Client: The target is a winged helix-turn-helix domain-containing protein: MESQKKEILKSLKDGNKLTQIDAFELFKCWRLAARIKNLRDDGHQIHTEIVTLPNKKRIAYYSLIKEAPHEMASIT

The starting antibody Fv is: VH: QVQLVQSGAEVKKPGASVKVSCKASGYTFTDYFMHWVRQAPGQGLEWMGETEFDDGSTTYNEKFKGKATMTRDTSTSTAYMELSSLRSEDTAVYYCTISERDDYPLIYWGQGTLVTVSS VL: DIVMTQTPLSLSVTPGQPASISCRSSQSSVLDLLSQLFEWYLQKPGQSPKLLIYKVSNRASGVPDRFSGSGSGTDFTLKISRVEAEDVGVYYCFQSSEESLTFGQGTKLEIK

Co-folded model of the target and the binder:
Amino acid sequence: MESQKKEILKSLKDGNKLTQIDAFELFKCWRLAARIKNLRDDGHQIHTEIVTLPNKKRIAYYSLIKEAPHEMASIT
Amino acid sequence: QVQLVQSGAEVKKPGASVKVSCKASGYTFTDYFMHWVRQAPGQGLEWMGETEFDDGSTTYNEKFKGKATMTRDTSTSTAYMELSSLRSEDTAVYYCTISERDDYPLIYWGQGTLVTVSS
Amino acid sequence: DIVMTQTPLSLSVTPGQPASISCRSSQSSVLDLLSQLFEWYLQKPGQSPKLLIYKVSNRASGVPDRFSGSGSGTDFTLKISRVEAEDVGVYYCFQSSEESLTFGQGTKLEIK
């Protein structure tokens, strides 16, 4: 049994940027913003990018913020 | 056929807490969302929050954060909402309602639970 | 949060006449492309709410074809082509395309 939250997280971990249309087409998820809130509440670092389209509509893209590798300038 | 049966009416004093239950029957739907909606006497409907039944993830209306705690027990197909620090303005009918994973209308509704808080 | 404002708050209608209820959101759901998650519910006296219209214009199962929904952006309308006595109750619009879901304040329909 598979929750929408888990399917969305897997896609974000694969490096995808998701819009609501993507979430509907891929996962039949109508409420991407609500599922993103669930993932943030679980502690996942998710970025929201607002893009203005040529027709003046604004849309949200969601992506996982990957933790940058620890500074490797120290020894090894 | 899905049916939602809620626990019975409650009368509480200010400062107490109450836990309302909502049992789903018909199918085992662990990938659905259980919502809670309140209606104060003579007032409109107000969405309180939702719980994804499979993993227990909850989204609260900000108004009810700290007031309401929503949980579920998948083994009994039962959702719960606990209200803490009751005040007279918490007097209302509380509904549970389910939305399907793929199509987000609130299709199935419980019968409502009247919680009365009297000073 | 998005505020849903219904007008009128109360209707008194002669049977057989049309009725129209407007619902306006305080802002467009511009953060998501689809504002299609917009519903109308009817609460008849003494009953739980019941879905009438989903995704702006789709009638729920068992809803008579005299009910129709329309709208886009911030403006949505429920129309009843010929009001019948069984249509009495309170009508709520509802949006679910944001993180938080909100009802309008309700429109009470009565028979004259």

Where do they meet?

Consultant: The heavy chain faces target Q4, K5, R35 and N38, the light chain covers target Q20, I21 and I59, and both reach target W30 and R31. Numbering is sequential along each chain. All structures and binding outcomes here are computed, not measured.

Client: The first round changes light L to F at position 31, L to V at position 37 and E to D at position 99. A gain or a loss?

Consultant: Neither, by prediction. Light F31 settles against target Q20 and I59, V37 still meets target W30, and D99 largely gives up packing on target A33 and K37. These effects may cancel. The starting design remains the parent, our best so far.

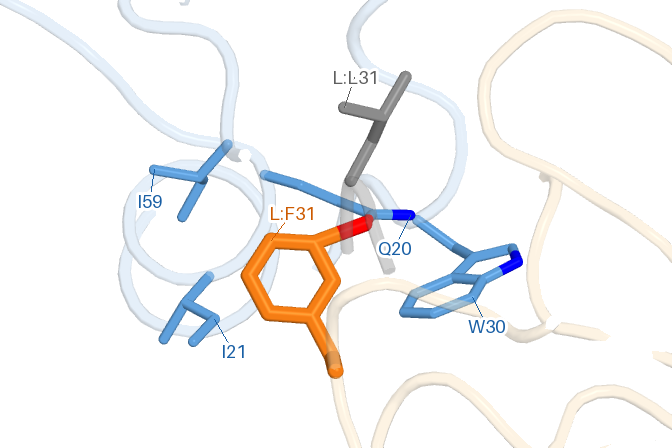
Light L to F at position 31 near target Q20 and I59, with the old side chain gray, the new orange and target residues blue. Only one of the repeated predictions is pictured each time, with dashes for its possible hydrogen bonds; some don't hold up in repeat predictions, and the text doesn't count them.

Client: Is heavy S to D at position 57 worse than the parent?

Consultant: No, they're predicted to be comparable, so the parent stays. A hydrogen bond to target K5 becomes a salt bridge, but the new charge lies near target D42, which may offset the benefit.

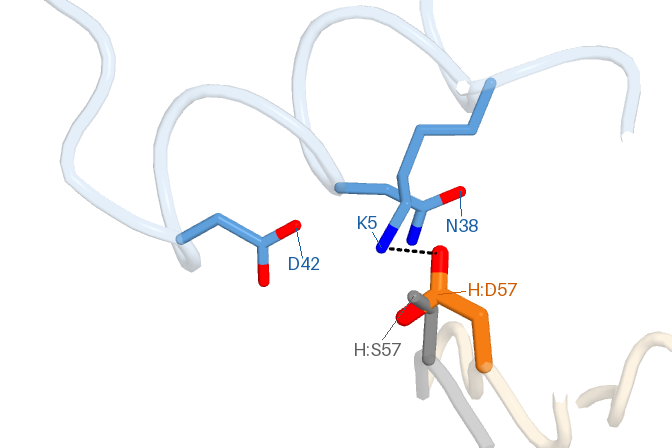
Heavy S to D at position 57, with target K5, N38 and D42.

Client: Would heavy F to D at position 33 be worth keeping?

Consultant: No, predicted binding declines sharply. This CDR-H1 ring rests against target R35, and a short carboxylate probably cannot replace that broad surface, despite its complementary charge. The variant has no reliable pose to confirm this.

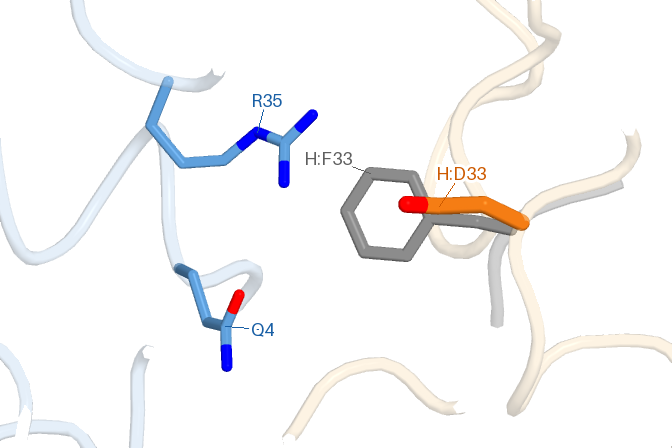
Heavy F to D at position 33, with target Q4 and R35.

Client: What is expected from light L to D at position 37?

Consultant: Likely impaired binding. The CDR-L1 leucine lies against target W30. The new arrangement is uncertain, but a charge plausibly suits that aromatic surface poorly.

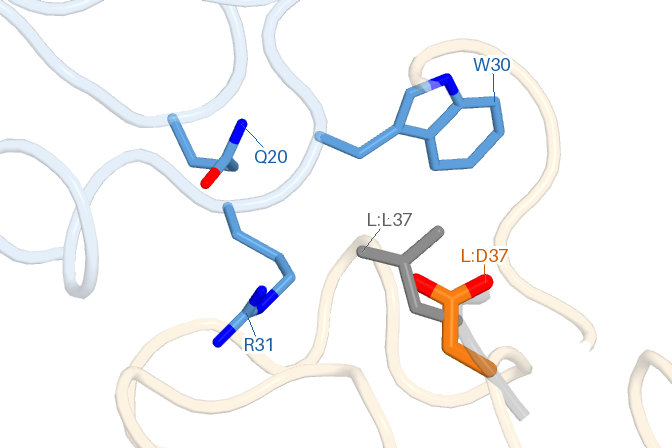
Light L to D at position 37, with target Q20, W30 and R31.

Client: Is heavy R to L at position 101 a gain or a loss?

Consultant: A predicted loss. This CDR-H3 arginine forms a salt bridge with target E7 and hydrogen bonds with target E2 and Q4. Leucine lacks its charge and side-chain donors, a possible explanation, though the new pose is unresolved.

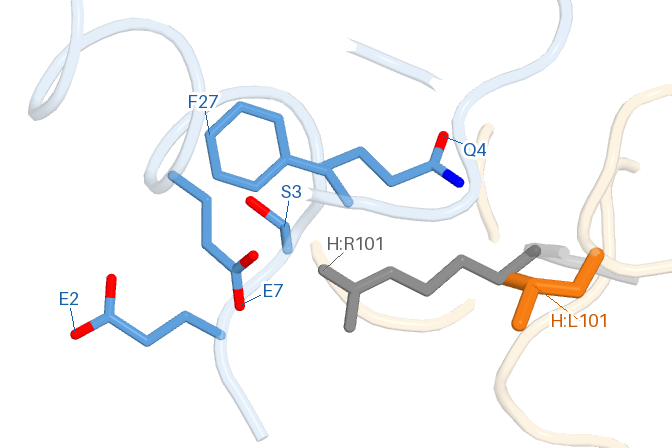
Heavy R to L at position 101, with target E2, Q4 and E7.

Client: Take light D to E at position 32, L to R at position 33 and E to I at position 98. Better or worse than the parent?

Consultant: Predicted worse. In the parent, light D32 meets target Q20, L33 covers target I21 and I59, and E98 has no lasting partner. With three mutations and no trustworthy pose, none can be singled out.

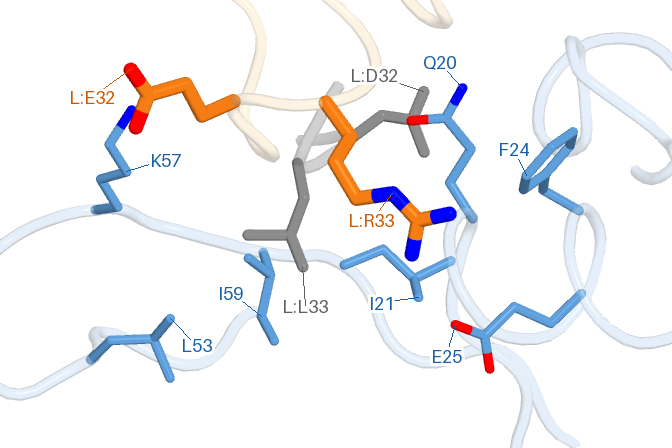
Light D to E at position 32 and L to R at position 33, with target Q20, I21 and I59.

Client: Would light L to D at position 33 be worth adopting?

Consultant: Not especially; predicted binding barely changes. Packing on target I21 and I59 gives way to a salt bridge with target K57, apparently an even trade.

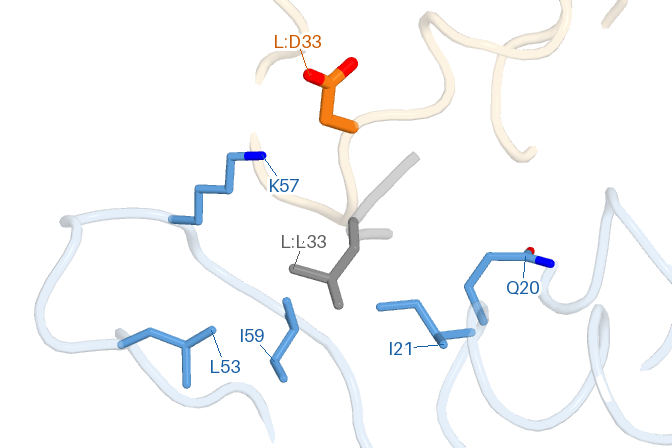
Light L to D at position 33, with target I21, K57 and I59.

Client: What is the outlook for light L to K at position 101?

Consultant: Likely comparable. This CDR-L3 residue still touches target R31, now with a like charge. The pose shifts, and heavy D103 gains salt bridges to target R31 and R35, perhaps compensating for the repulsion and for contacts lost elsewhere.

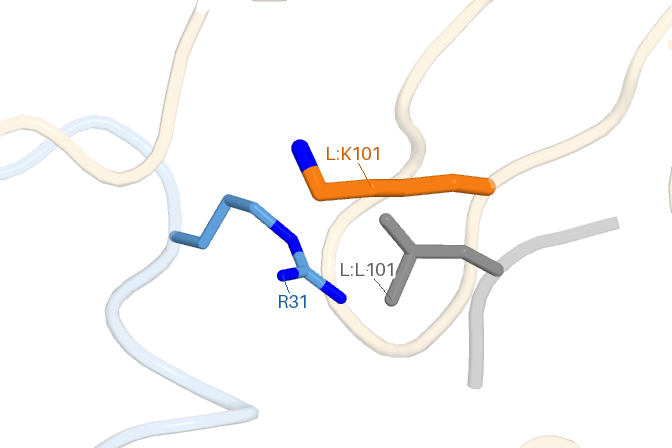
Light L to K at position 101, with target R31.

Client: Is light S to A at position 96 a gain or a loss?

Consultant: Neither is predicted. Both residues only graze target R31, so the hydroxyl seems to contribute little.

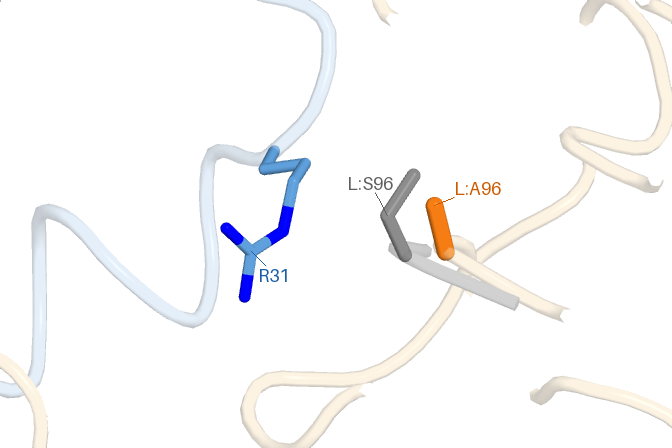
Light S to A at position 96, with target R31.

Client: The next round combines heavy F to M at position 33, heavy S to G at position 57 and light D to S at position 32. Better or worse?

Consultant: Worse, by prediction. It replaces the ring on target R35, the serine bonding to target K5 and the aspartate against target Q20. Any could matter, and the variant cannot be placed with confidence.

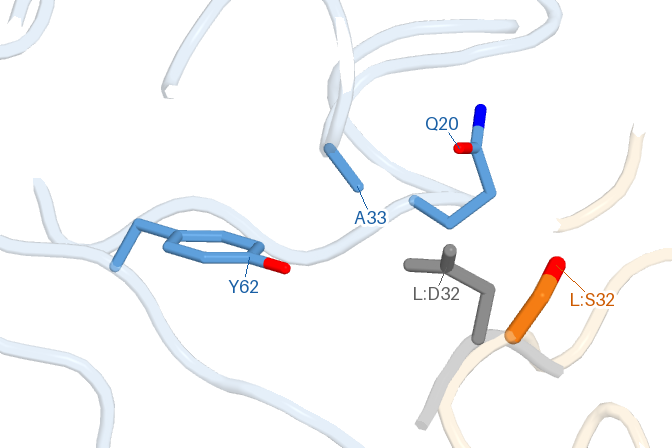
Light D to S at position 32, with target Q20, A33 and Y62.

Client: Would heavy E to D at position 52, heavy D to E at position 54 and light L to W at position 33 be worth keeping together?

Consultant: Yes, predicted binding improves, and this becomes the parent. Where leucine met target I21 and I59, light W33 spreads across target Q20, I21, F24 and W30. Heavy E54 sits more firmly on target S3, while heavy D52 stays peripheral. A large ring plausibly suits that aromatic patch, but the credit belongs to the set.

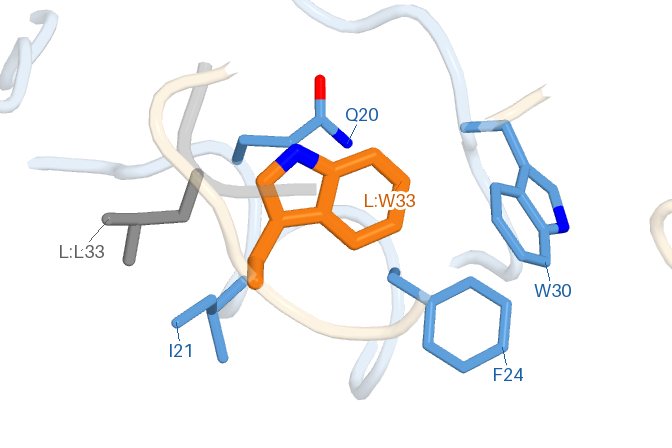
Light L to W at position 33, with target Q20, I21, F24 and W30.

Client: On this parent, what is expected from heavy S to D at position 57?

Consultant: Likely impaired binding. Serine's hydrogen bond to target K5 again becomes a salt bridge near target D42, but now heavy D55 loses its own bridge to that lysine. The aspartates may compete, so the same mutation can fare differently on a new parent.

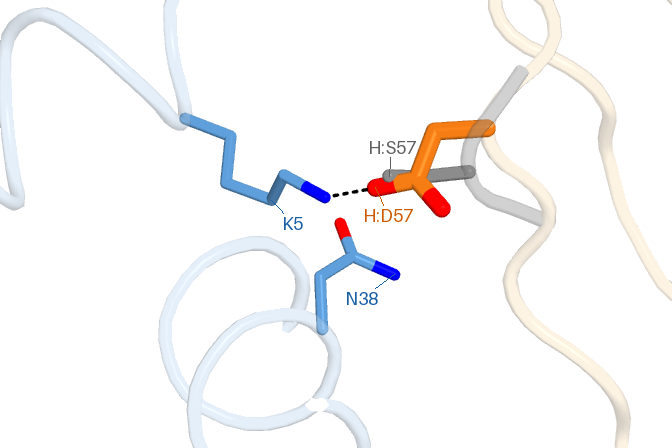
Heavy S to D at position 57, with target K5 and N38.

Client: Is heavy T to L at position 59 a gain or a loss?

Consultant: A large predicted gain, and it is carried forward. This CDR-H2 position trades a hydrogen bond to target N38 for packing against target A34 and K37. Covering the alanine and the lysine's hydrocarbon stem probably outweighs that polar bond. Light W33 also gains a hydrogen bond to the backbone of target W30.

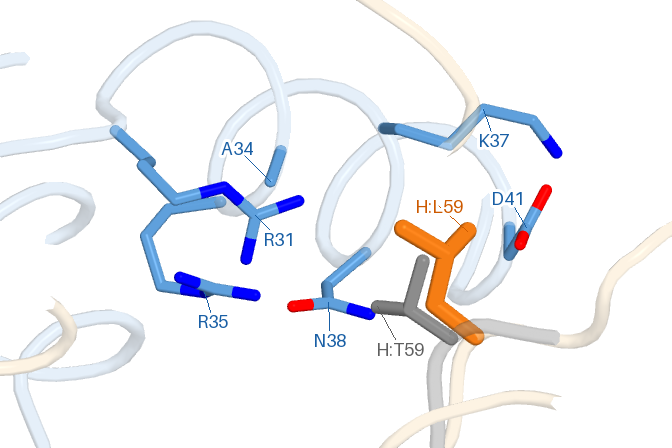
Heavy T to L at position 59, with target A34, K37 and N38.

Client: Is light D to Y at position 32 better or worse than that parent?

Consultant: Predicted worse. The aspartate now lies against target K57 and shares a backbone hydrogen bond with target R58. Tyrosine keeps the packing but loses the bond, perhaps because its bulk displaces the loop.

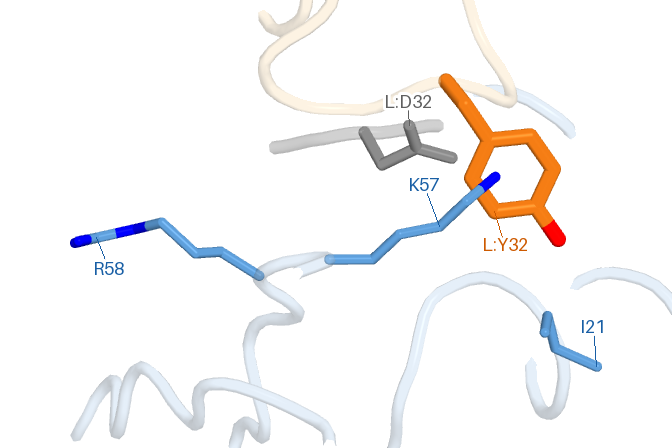
Light D to Y at position 32, with target K57 and R58.

Client: Would light L to Y at position 34 be worth keeping?

Consultant: Yes, predicted binding improves, and it joins the parent. The leucine by now only brushes target A33. Tyrosine rests on target R31 and A33 and hydrogen bonds to target Q20 and the backbone of target L32 and A33. Its reach and hydroxyl seem to suit this partly polar spot.

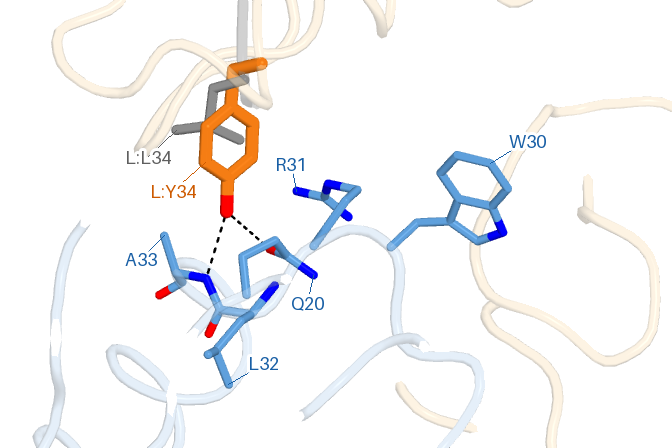
Light L to Y at position 34, with target Q20, R31, L32 and A33.

Client: What is expected from light L to I at position 37?

Consultant: Likely impaired binding. Leucine sits against target W30, whereas isoleucine hardly reaches it, and light L31 loses contact with target I50. Branching nearer the backbone may fit less well, though valine kept the W30 contact in an earlier combination.

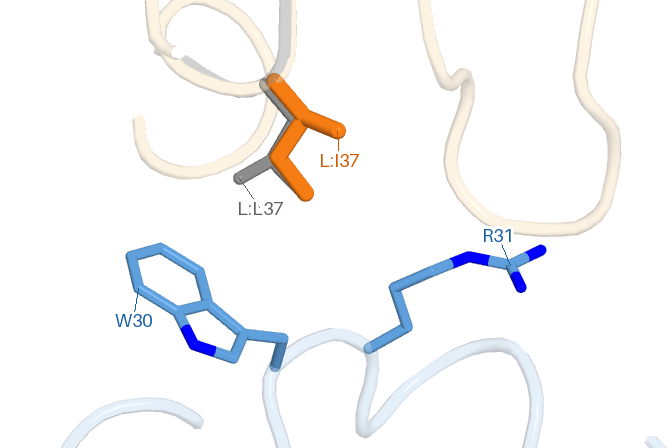
Light L to I at position 37, with target W30 and R31.

Client: Which design is best overall?

Consultant: The one carrying heavy D52, E54 and L59 with light W33 and Y34, predicted to bind far better than the start: VH: QVQLVQSGAEVKKPGASVKVSCKASGYTFTDYFMHWVRQAPGQGLEWMGETDFEDGSTLYNEKFKGKATMTRDTSTSTAYMELSSLRSEDTAVYYCTISERDDYPLIYWGQGTLVTVSS VL: DIVMTQTPLSLSVTPGQPASISCRSSQSSVLDWYSQLFEWYLQKPGQSPKLLIYKVSNRASGVPDRFSGSGSGTDFTLKISRVEAEDVGVYYCFQSSEESLTFGQGTKLEIK

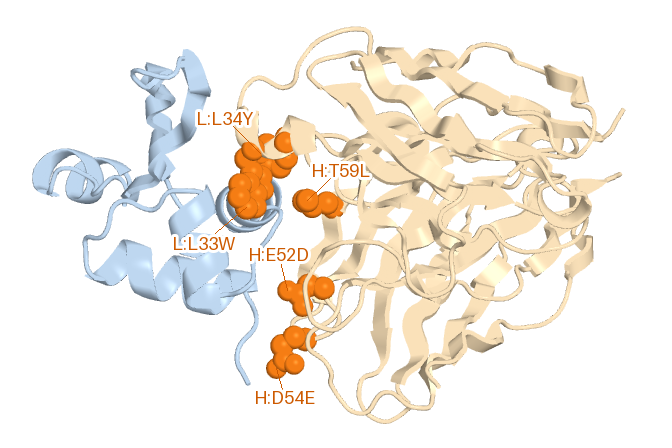
The final complex, with the target pale blue, the binder pale orange and side chains that differ from the start as orange spheres.

Client: So what does this target want from a binder?

Consultant: The predictions favor close packing supported by polar bonds: leucine at heavy 59 against target A34 and K37, and tyrosine at light 34 reaching the target backbone. They also favor tryptophan at light 33 over target I21, F24 and W30, though only as part of a set. Around these, heavy E50 and D103 pair with target arginines, and heavy D55 with target K5.

They favor retaining the ring at heavy 33, arginine at heavy 101, leucine at light 37 and aspartate at light 32. Avoid adding acid merely because the site is rich in positive charge: aspartate at heavy 33, heavy 57, light 33 or light 37 is predicted to be neutral at best.